The target was a universal stress protein from Bacilli.

Target sequence: MSCQYEKILVAIDGSAESELAFEKAVNVAKRNDAALLLTHVIDTRALQSVATFDASVYEKLEREAHDVLNELEEKARAAGLEKVTQIVEFGNPKSLLAIDIPDREGADLIMLGATGLNAFERLLVGSSSEYILRNAKIDILVVRDKEKIL

Starting nanobody (VHH), numbered sequentially along the chain: QVQLQESGGGLVQAGGSLRLSCTTSGFISSIRKISWFRQAPGEEREFVGAIYVSIDVAYYADSVKGRFTISRDNAKNTFYLQMNSLKTEDTAVYYCAARLKTISGEVYGEKGLYWGQGTQVTVSS

Structure prediction before any mutation:
Amino acid sequence: MSCQYEKILVAIDGSAESELAFEKAVNVAKRNDAALLLTHVIDTRALQSVATFDASVYEKLEREAHDVLNELEEKARAAGLEKVTQIVEFGNPKSLLAIDIPDREGADLIMLGATGLNAFERLLVGSSSEYILRNAKIDILVVRDKEKIL
Amino acid sequence: QVQLQESGGGLVQAGGSLRLSCTTSGFISSIRKISWFRQAPGEEREFVGAIYVSIDVAYYADSVKGRFTISRDNAKNTFYLQMNSLKTEDTAVYYCAARLKTISGEVYGEKGLYWGQGTQVTVSS
Repeated sequence: MSCQYEKILVAIDGSAESELAFEKAVNVAKRNDAALLLTHVIDTRALQSVATFDASVYEKLEREAHDVLNELEEKARAAGLEKVTQIVEFGNPKSLLAIDIPDREGADLIMLGATGLNAFERLLVGSSSEYILRNAKIDILVVRDKEKIL
Repeated sequence: QVQLQESGGGLVQAGGSLRLSCTTSGFISSIRKISWFRQAPGEEREFVGAIYVSIDVAYYADSVKGRFTISRDNAKNTFYLQMNSLKTEDTAVYYCAARLKTISGEVYGEKGLYWGQGTQVTVSS
């Protein structure tokens, strides 16, 4: 029986919703015998003026991202997943998660948390999730918190 | 895999200039950061400066700010360290090192770096 997915990108941003997406992504990766790409994009555009005066802030953000992803990798391996990698990039989360990283890594599924779904059927407006849904060329799974239906 | 090779070291008089090259033998798109370090005999390795490749942002150690500049040539997969106003205390073996965008099973730190072999810079008074 062939696996449906071979390489799954999960977007990690430190929110509770991204943690739920991670938990589901581990299970989906195990069922498919797929690789799991733990992916965090550091959005540096809002920080460019501050970083011009103290570029070491990028190093701090980089260390913090790796600390988070290291914890998640340990959890994934403890749950029995063998093919786990980390991706940390600087740039625009929207285009990087929707297009650049999936294309470069050969991902065939993007998993992300649903954050801030409103009463209008949980559609996110003006967010990275909306951009990804509109522009990605591969399957997307949006993971939601059952307790947040709004 | 990425491999790095430094070149351009040599002997130069104090006050002079020298440009080091760090040529990569992999896709530059896989590299998150290129760092320069130096090590004088009997000393610990010292950070010199770094560039975050995707956003083209460089930063430097205080000892070299204003004198050293990092740049790159994407067509040649090469990063440069331009060293101006050289002092005798800049004498060292200079190394470039790469941090990749994608890693597995590594703790952030020196284990996640790919190192070049180094190039000697000697500044005479």

All structures and effects on binding were predicted by computer, not measured.

The first mutant combined Ile55Tyr with Thr102His and gave a large predicted loss. In the starting design, which served as the template, the binder's Ile55 in CDR2 had nestled against target Thr44, Tyr58 and Phe90. Its Thr102 in CDR3 had rested on target Ile87 and hydrogen-bonded to Glu105. The mutant could not be placed reliably on the target, so crowding by either larger ring was only a possible explanation.

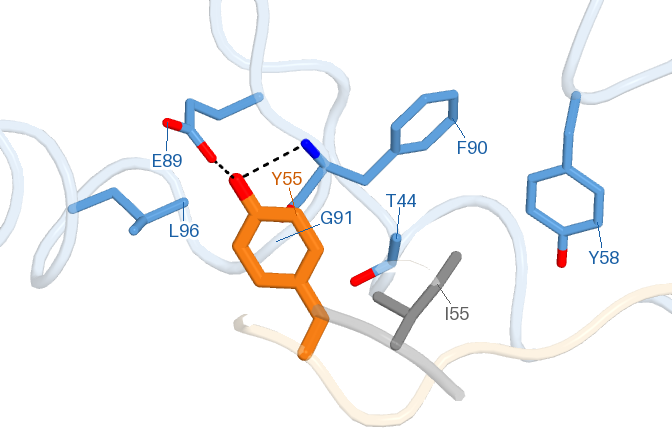
Ile55Tyr near target Thr44, Tyr58 and Phe90, with the old side chain gray, the new one orange and the target's residues blue. Only one of the repeated predictions is pictured each time, with dashes for its possible hydrogen bonds; the text follows the consensus of the predictions, so the two can differ.

Pairing Thr102His with Glu106Asn, also in CDR3, led to a predicted loss. The histidine kept threonine's contacts with target Ile87 and Glu105, while the binder's Asn106 settled against target Asn70, which glutamate had only grazed. Nearby, however, the binder's Ser104 lost its hydrogen bond to the backbone of target Val84, perhaps a sign that the loop sat less comfortably.

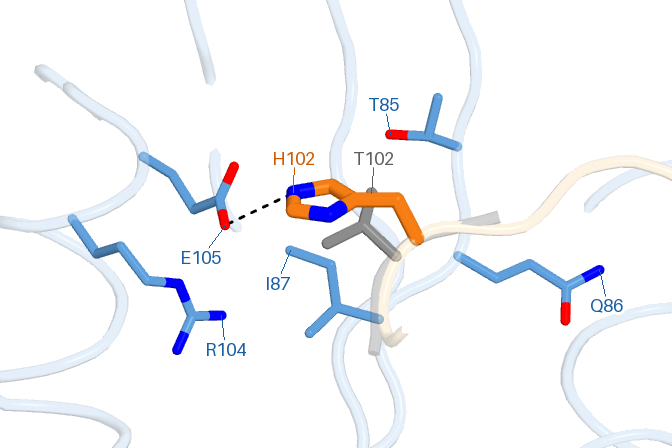
Thr102His beside target Thr85, Ile87 and Glu105.

Tyr59Leu and Gly105Asn left predicted binding about the same, and the template was kept. In CDR2, leucine touched target Ala55 as tyrosine had. In CDR3, glycine's backbone hydrogen bond to target Glu73 gave way to a bond between asparagine and target Arg77. The bond from binder Ser104 to target Val84 disappeared here too, so losing it did not always set a design back.

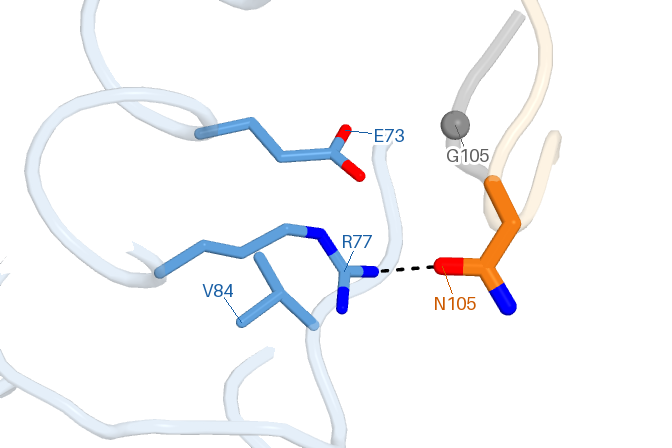
Gly105Asn with target Glu73, Arg77 and Val84.

A large predicted loss followed from Lys101Glu and Thr102Ile. The binder's Lys101 had lain along a target strand, pairing backbone to backbone with Val88 and forming a salt bridge with Glu89. No dependable complex emerged for the mutant. Glutamate may have been repelled by target Glu89, and an isoleucine side chain could not have supplied threonine's hydrogen bond to target Glu105.

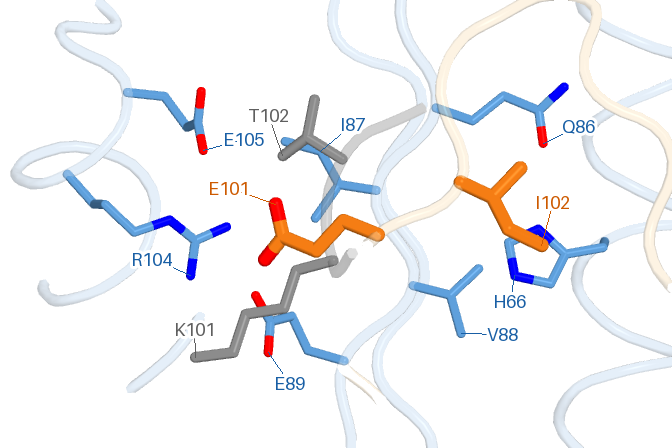
Lys101Glu and Thr102Ile among target Ile87, Val88, Glu89 and Glu105.

With Ala58Phe and Glu106Asn, the prediction was essentially unchanged, and neither edit was kept. The binder's position 58 in CDR2 only brushed target Ala55 with either side chain, so the added ring found little to do. Binder Asn106 again leaned on target Asn70, and binder Tyr108 gained a hydrogen bond to the same residue, with no evident net benefit.

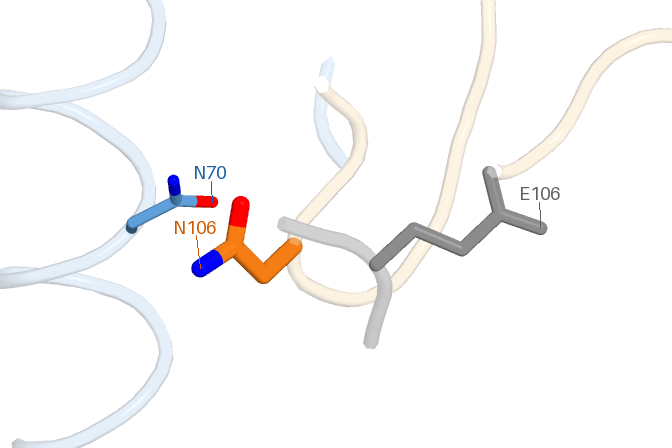
Glu106Asn next to target Asn70.

Two conservative edits, Ile55Leu and Ile103Leu, produced a predicted loss. The binder's Leu55 still met target Tyr58 and Phe90 but no longer reached Thr44. In CDR3, Ile103 had pressed against target His66 and paired with the backbone of Gln86, whereas leucine merely skimmed Gln86. The binder also lost the contacts of Arg32 with target His66 and the backbone bond of Lys101 to target Val88. Isoleucine branches closer to the backbone than leucine, and that shape may have mattered at either site.

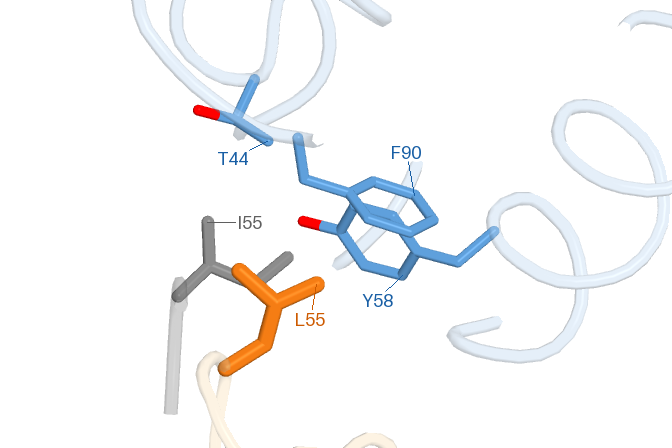
Ile55Leu with target Thr44, Tyr58 and Phe90.

Tyr52Trp together with Lys101Phe brought a large predicted loss. The binder's Tyr52 in CDR2 had used both sides of its chemistry, lying against target Tyr58, Glu62 and Phe90 while hydrogen-bonding to Glu62 and the backbone of Glu59. Tryptophan is bulkier and lacks the hydroxyl, and phenylalanine could not replace lysine's salt bridge to target Glu89. Either might explain why the mutant found no convincing position on the target.

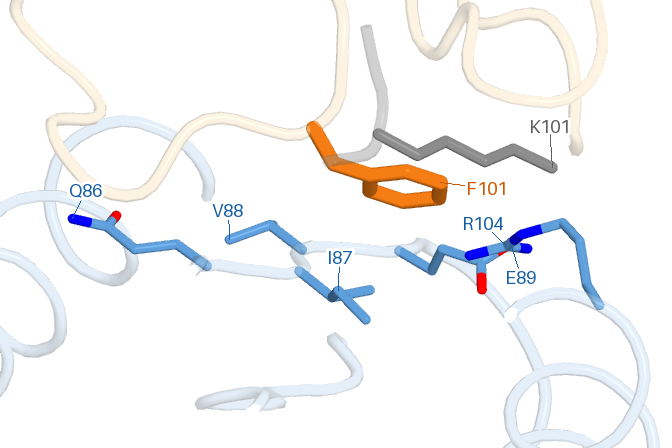
Lys101Phe, laid onto the template's pose, near target Val88, Glu89 and Arg104.

For Val57Ile with Lys101Asp, the predicted loss was large. The binder's Val57 in CDR2 had touched target Tyr58, but the new complex was too uncertain to show whether isoleucine fitted there. Aspartate put a negative charge where lysine had paired with target Glu89, making repulsion a plausible contributor.

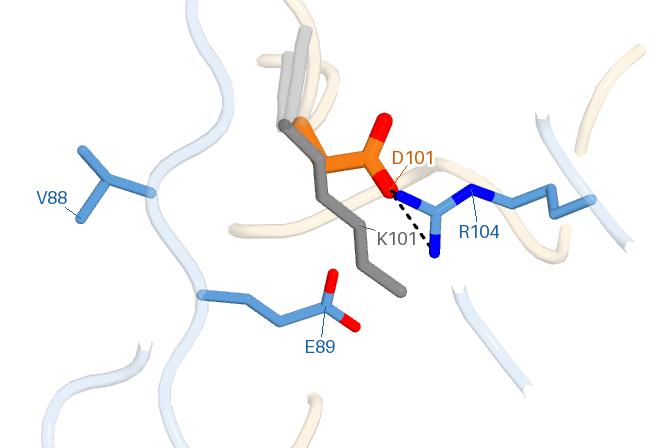
Lys101Asp beside target Val88, Glu89 and Arg104.

Lys101Asn and Ser104Thr yielded a predicted gain, and this mutant became the template. The binder's Asn101 kept the backbone bond to target Val88 and still lay against Glu89. It gave up the salt bridge, but also removed a positive charge from beside target Arg104, which may have helped. Binder Ser104 had hydrogen-bonded to target Arg77 and the Val84 backbone and rested on Thr85, while threonine made only glancing contact with them. The contacts alone did not clearly explain the gain.

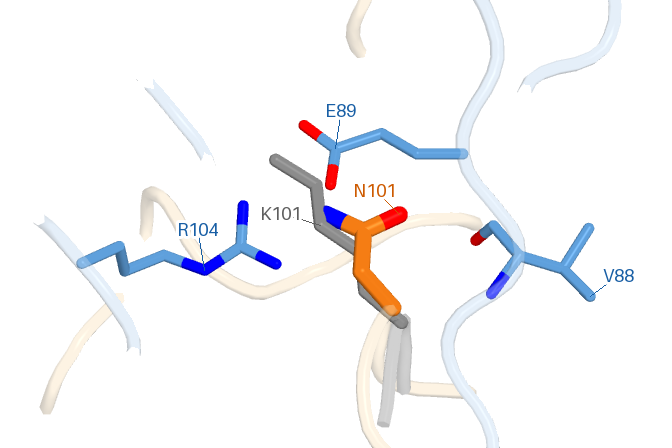
Lys101Asn with target Val88, Glu89 and Arg104.

On this template, Arg32His and Asn101Asp caused a large predicted loss. The binder's Arg32 in CDR1 had stretched across target Glu62, His66, Val88 and Phe90, with a salt bridge to Glu62 and hydrogen bonds to His66 and the Val88 backbone. Histidine is shorter and mostly neutral, and aspartate again brought an acid to the position facing target Glu89. Without a trustworthy model of the complex, both remained suspects.

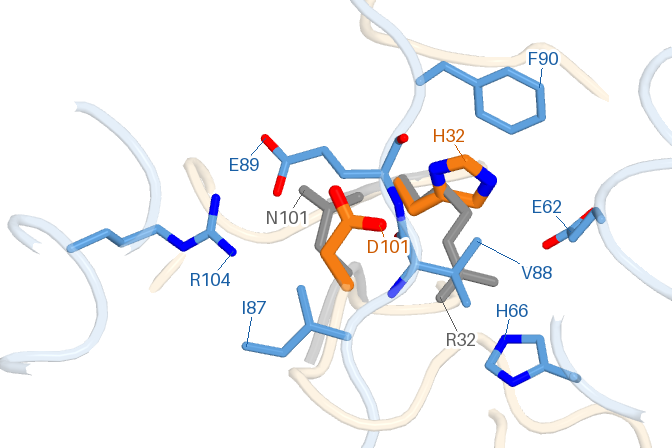
Arg32His and Asn101Asp, laid onto the template's pose, among target Glu62, His66, Val88, Glu89 and Phe90.

Arg32Leu with Val107Glu gave a predicted gain, and both edits were carried forward. Leucine surrendered arginine's salt bridge and hydrogen bonds but stayed against target Glu62 and Phe90, suggesting that nonpolar contact was enough here. In CDR3, Val107 had touched target His66 and bonded through its backbone to Asn70, whereas glutamate had no lasting partner. Elsewhere, binder Tyr52 gained contact with target Glu59, and binder Asn101 added a hydrogen bond to the backbone of target Val88. The benefit may therefore have been indirect, and could not be assigned to one edit.

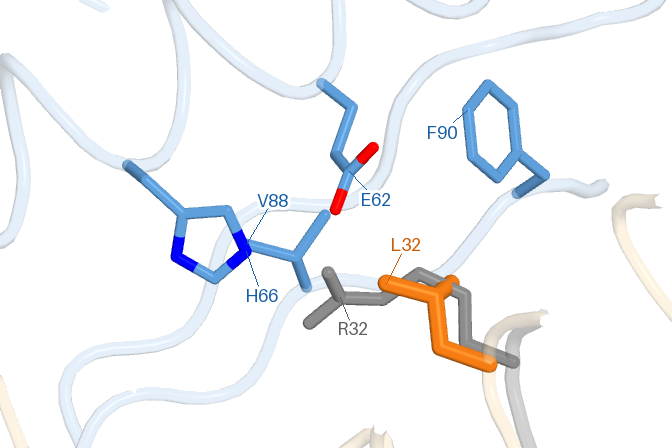
Arg32Leu near target Glu62, His66, Val88 and Phe90.

Asn101Lys and Thr102Asn resulted in a predicted gain and entered the template together. The restored lysine recovered its salt bridge with target Glu89, although it again sat near Arg104 and lacked asparagine's bonds to the Val88 backbone. The binder's Asn102 preserved threonine's contacts with target Ile87 and Glu105 and added a hydrogen bond to Thr85. An amide can both donate and accept hydrogen bonds, which probably suited a site between polar partners.

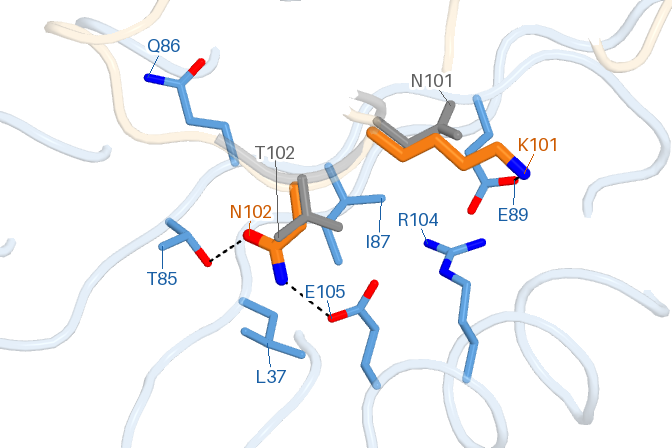
Asn101Lys and Thr102Asn with target Thr85, Ile87, Glu89, Arg104 and Glu105.

The CDR2 edits Tyr52Asp and Tyr59Arg came out as a large predicted loss. The binder's Tyr52 had covered target Tyr58, Glu59, Glu62 and Phe90, and its Tyr59 had lain along target Ala55, Ser56 and Glu59. The mutant's placement was unresolved. Removing both rings presumably stripped away much of the contact with this helix, and aspartate would have faced the target's glutamates.

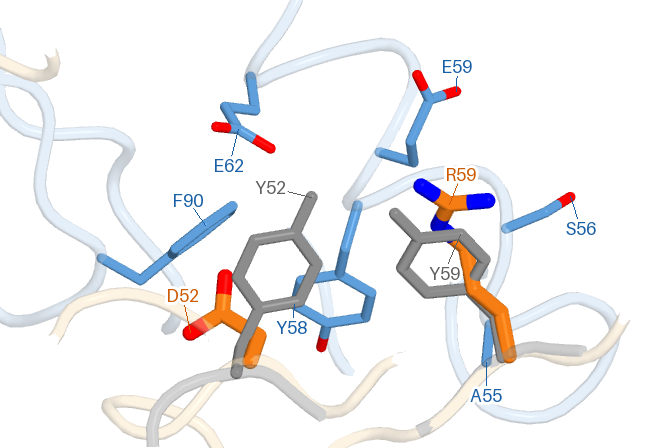
Tyr52Asp and Tyr59Arg, laid onto the template's pose, near target Ala55, Tyr58, Glu59 and Glu62.

Combining Ala58Tyr with Thr104Tyr meant a large predicted loss. The binder's new Tyr58 hardly reached target Ala55, much like alanine. Its Tyr104 leaned on target Thr85, where threonine had sat lightly among Glu73, Arg77, Val84, Thr85 and Gln86. Meanwhile, binder Asn102 lost its hold on target Thr85 and Ile87, and binder Gly105 lost its bond to target Glu73. Although binder Lys101 regained its backbone pairing with target Val88, the pattern suggested that added bulk had disturbed CDR3.

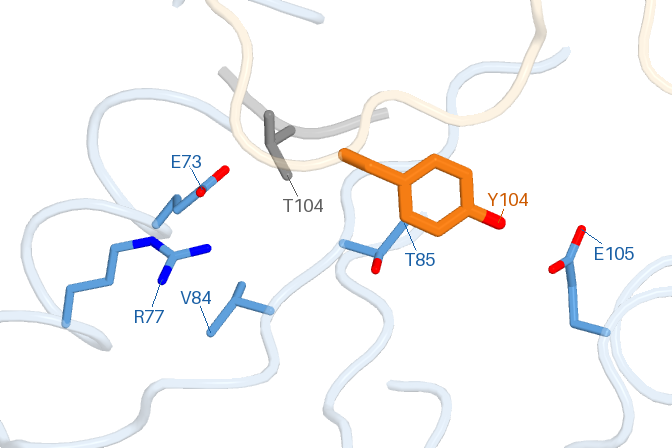
Thr104Tyr among target Glu73, Arg77, Val84 and Thr85.

The mutant carrying Ile55Trp and Lys101Ile showed a large predicted loss. Its binding arrangement could not be modelled with any certainty. Tryptophan may have been too big for isoleucine's place among target Thr44, Tyr58 and Phe90, while the edit at binder position 101 removed the charge that had paired with target Glu89.

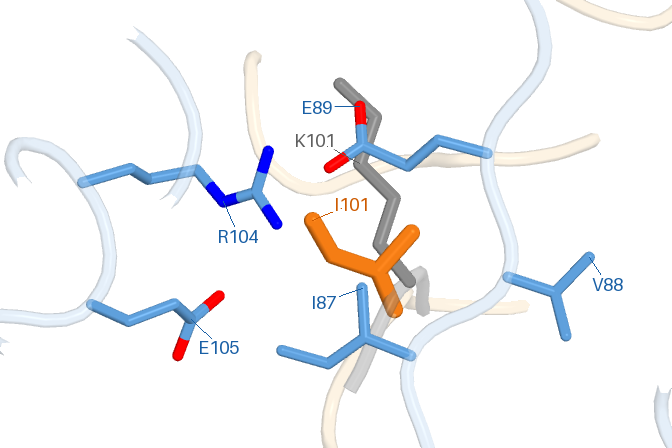
Lys101Ile, laid onto the template's pose, beside target Val88, Glu89 and Arg104.

When Ile55Trp was paired with Ser30Asp in CDR1, the result was again a large predicted loss. The binder's position 30 stayed at the fringe of target Arg104. Tryptophan touched target Thr44 but lost Tyr58 and Phe90, and the nanobody shifted, separating its Leu32, Tyr52 and Val57 from target Phe90, Glu59 and Ala55, respectively. This was consistent with an oversized side chain displacing the binder, though the edit was never tested alone.

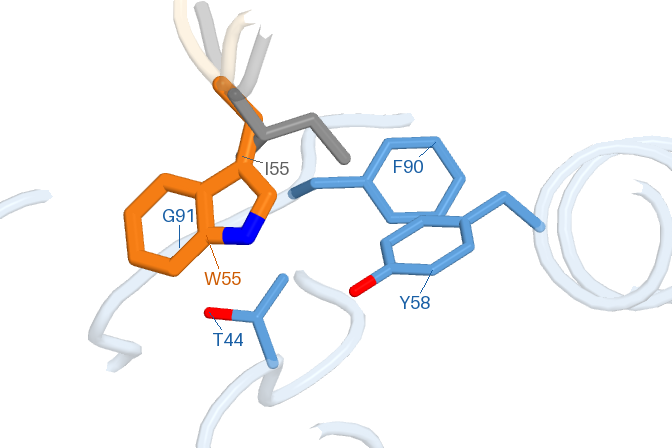
Ile55Trp with target Thr44, Tyr58, Phe90 and Gly91.

Lys33Arg and Gly105Ser made no appreciable difference to predicted binding, so the template stood. In CDR1, arginine maintained lysine's salt bridge with target Glu62. In CDR3, serine kept glycine's backbone bond to target Glu73 and added another through its side chain. The binder's Arg99 lost its own salt bridge to target Glu62, however, which may have offset the additions.

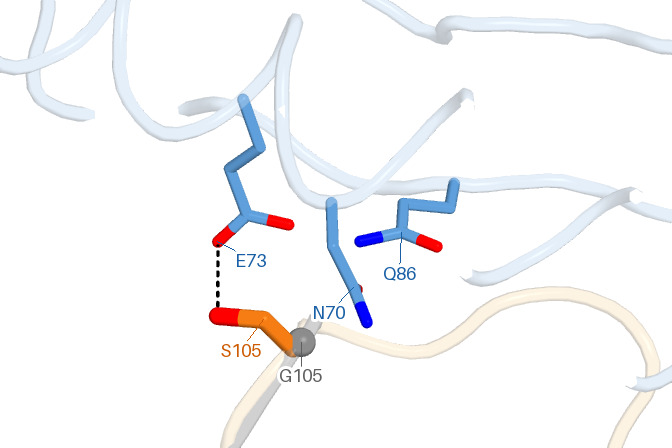
Gly105Ser near target Asn70, Glu73 and Gln86.

Leu32Asn with Asn102Ile registered a predicted loss. The binder's Asn32 hydrogen-bonded to target Glu62 but gave up leucine's contact with Phe90. Its Ile102 made the opposite trade, touching target Leu37, Thr85, Ile87 and Glu105 without asparagine's hydrogen bonds. Binder Tyr52 also lost its bond to the backbone of target Glu59. One or both sites may have been better matched by their previous polarity.

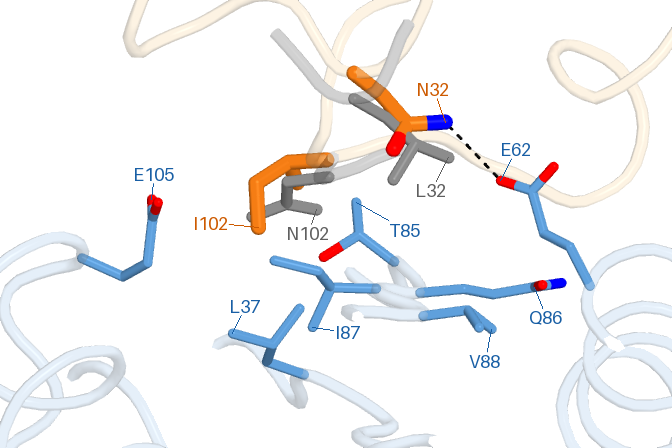
Leu32Asn and Asn102Ile with target Leu37, Glu62, Thr85, Ile87 and Glu105.

The best design overall was the template carrying Arg32Leu, Thr102Asn, Ser104Thr and Val107Glu, with lysine back at position 101. It represented a large predicted gain over the start, and its interface was modelled with confidence.

Final sequence: QVQLQESGGGLVQAGGSLRLSCTTSGFISSILKISWFRQAPGEEREFVGAIYVSIDVAYYADSVKGRFTISRDNAKNTFYLQMNSLKTEDTAVYYCAARLKNITGEEYGEKGLYWGQGTQVTVSS

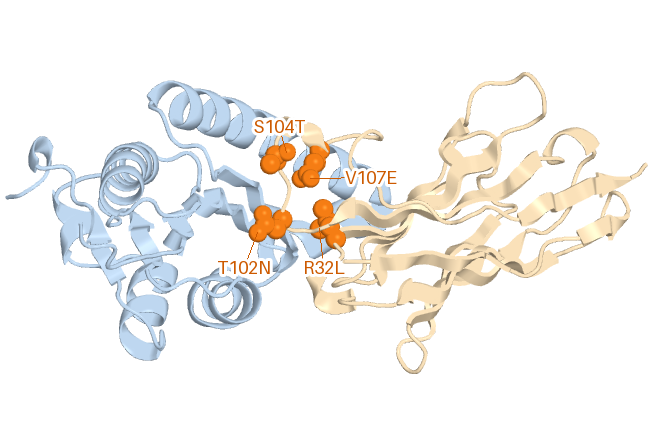
The whole final complex, with the target pale blue, the binder pale orange and the side chains that differ from the start as orange spheres.

Against this target, the predictions favored a closely fitted nonpolar surface over the patch around its Tyr58 and Phe90. On the binder, that meant Ile55, Val57 and Leu32, together with Tyr52, which also hydrogen-bonded to the neighboring helix. Positive charges at binder Lys33 and Arg99 complemented target Glu62, and arginine appeared acceptable at 33, as did leucine at 59.

In CDR3, the predictions favored a loop that followed the target strand from Thr85 to Glu89. The preferred binder residues were lysine or asparagine at 101, a compact hydrogen-bonding side chain such as asparagine at 102, isoleucine at 103 against target His66, and a small residue at 104. Glycine or serine at 105 preserved the bond to target Glu73.

Because the edits came in pairs, the warnings were also inferences. The predictions disfavored binders with an acidic or hydrophobic residue at 101, a large ring at 55 or 104, a replacement for Tyr52, or leucine in place of both Ile55 and Ile103.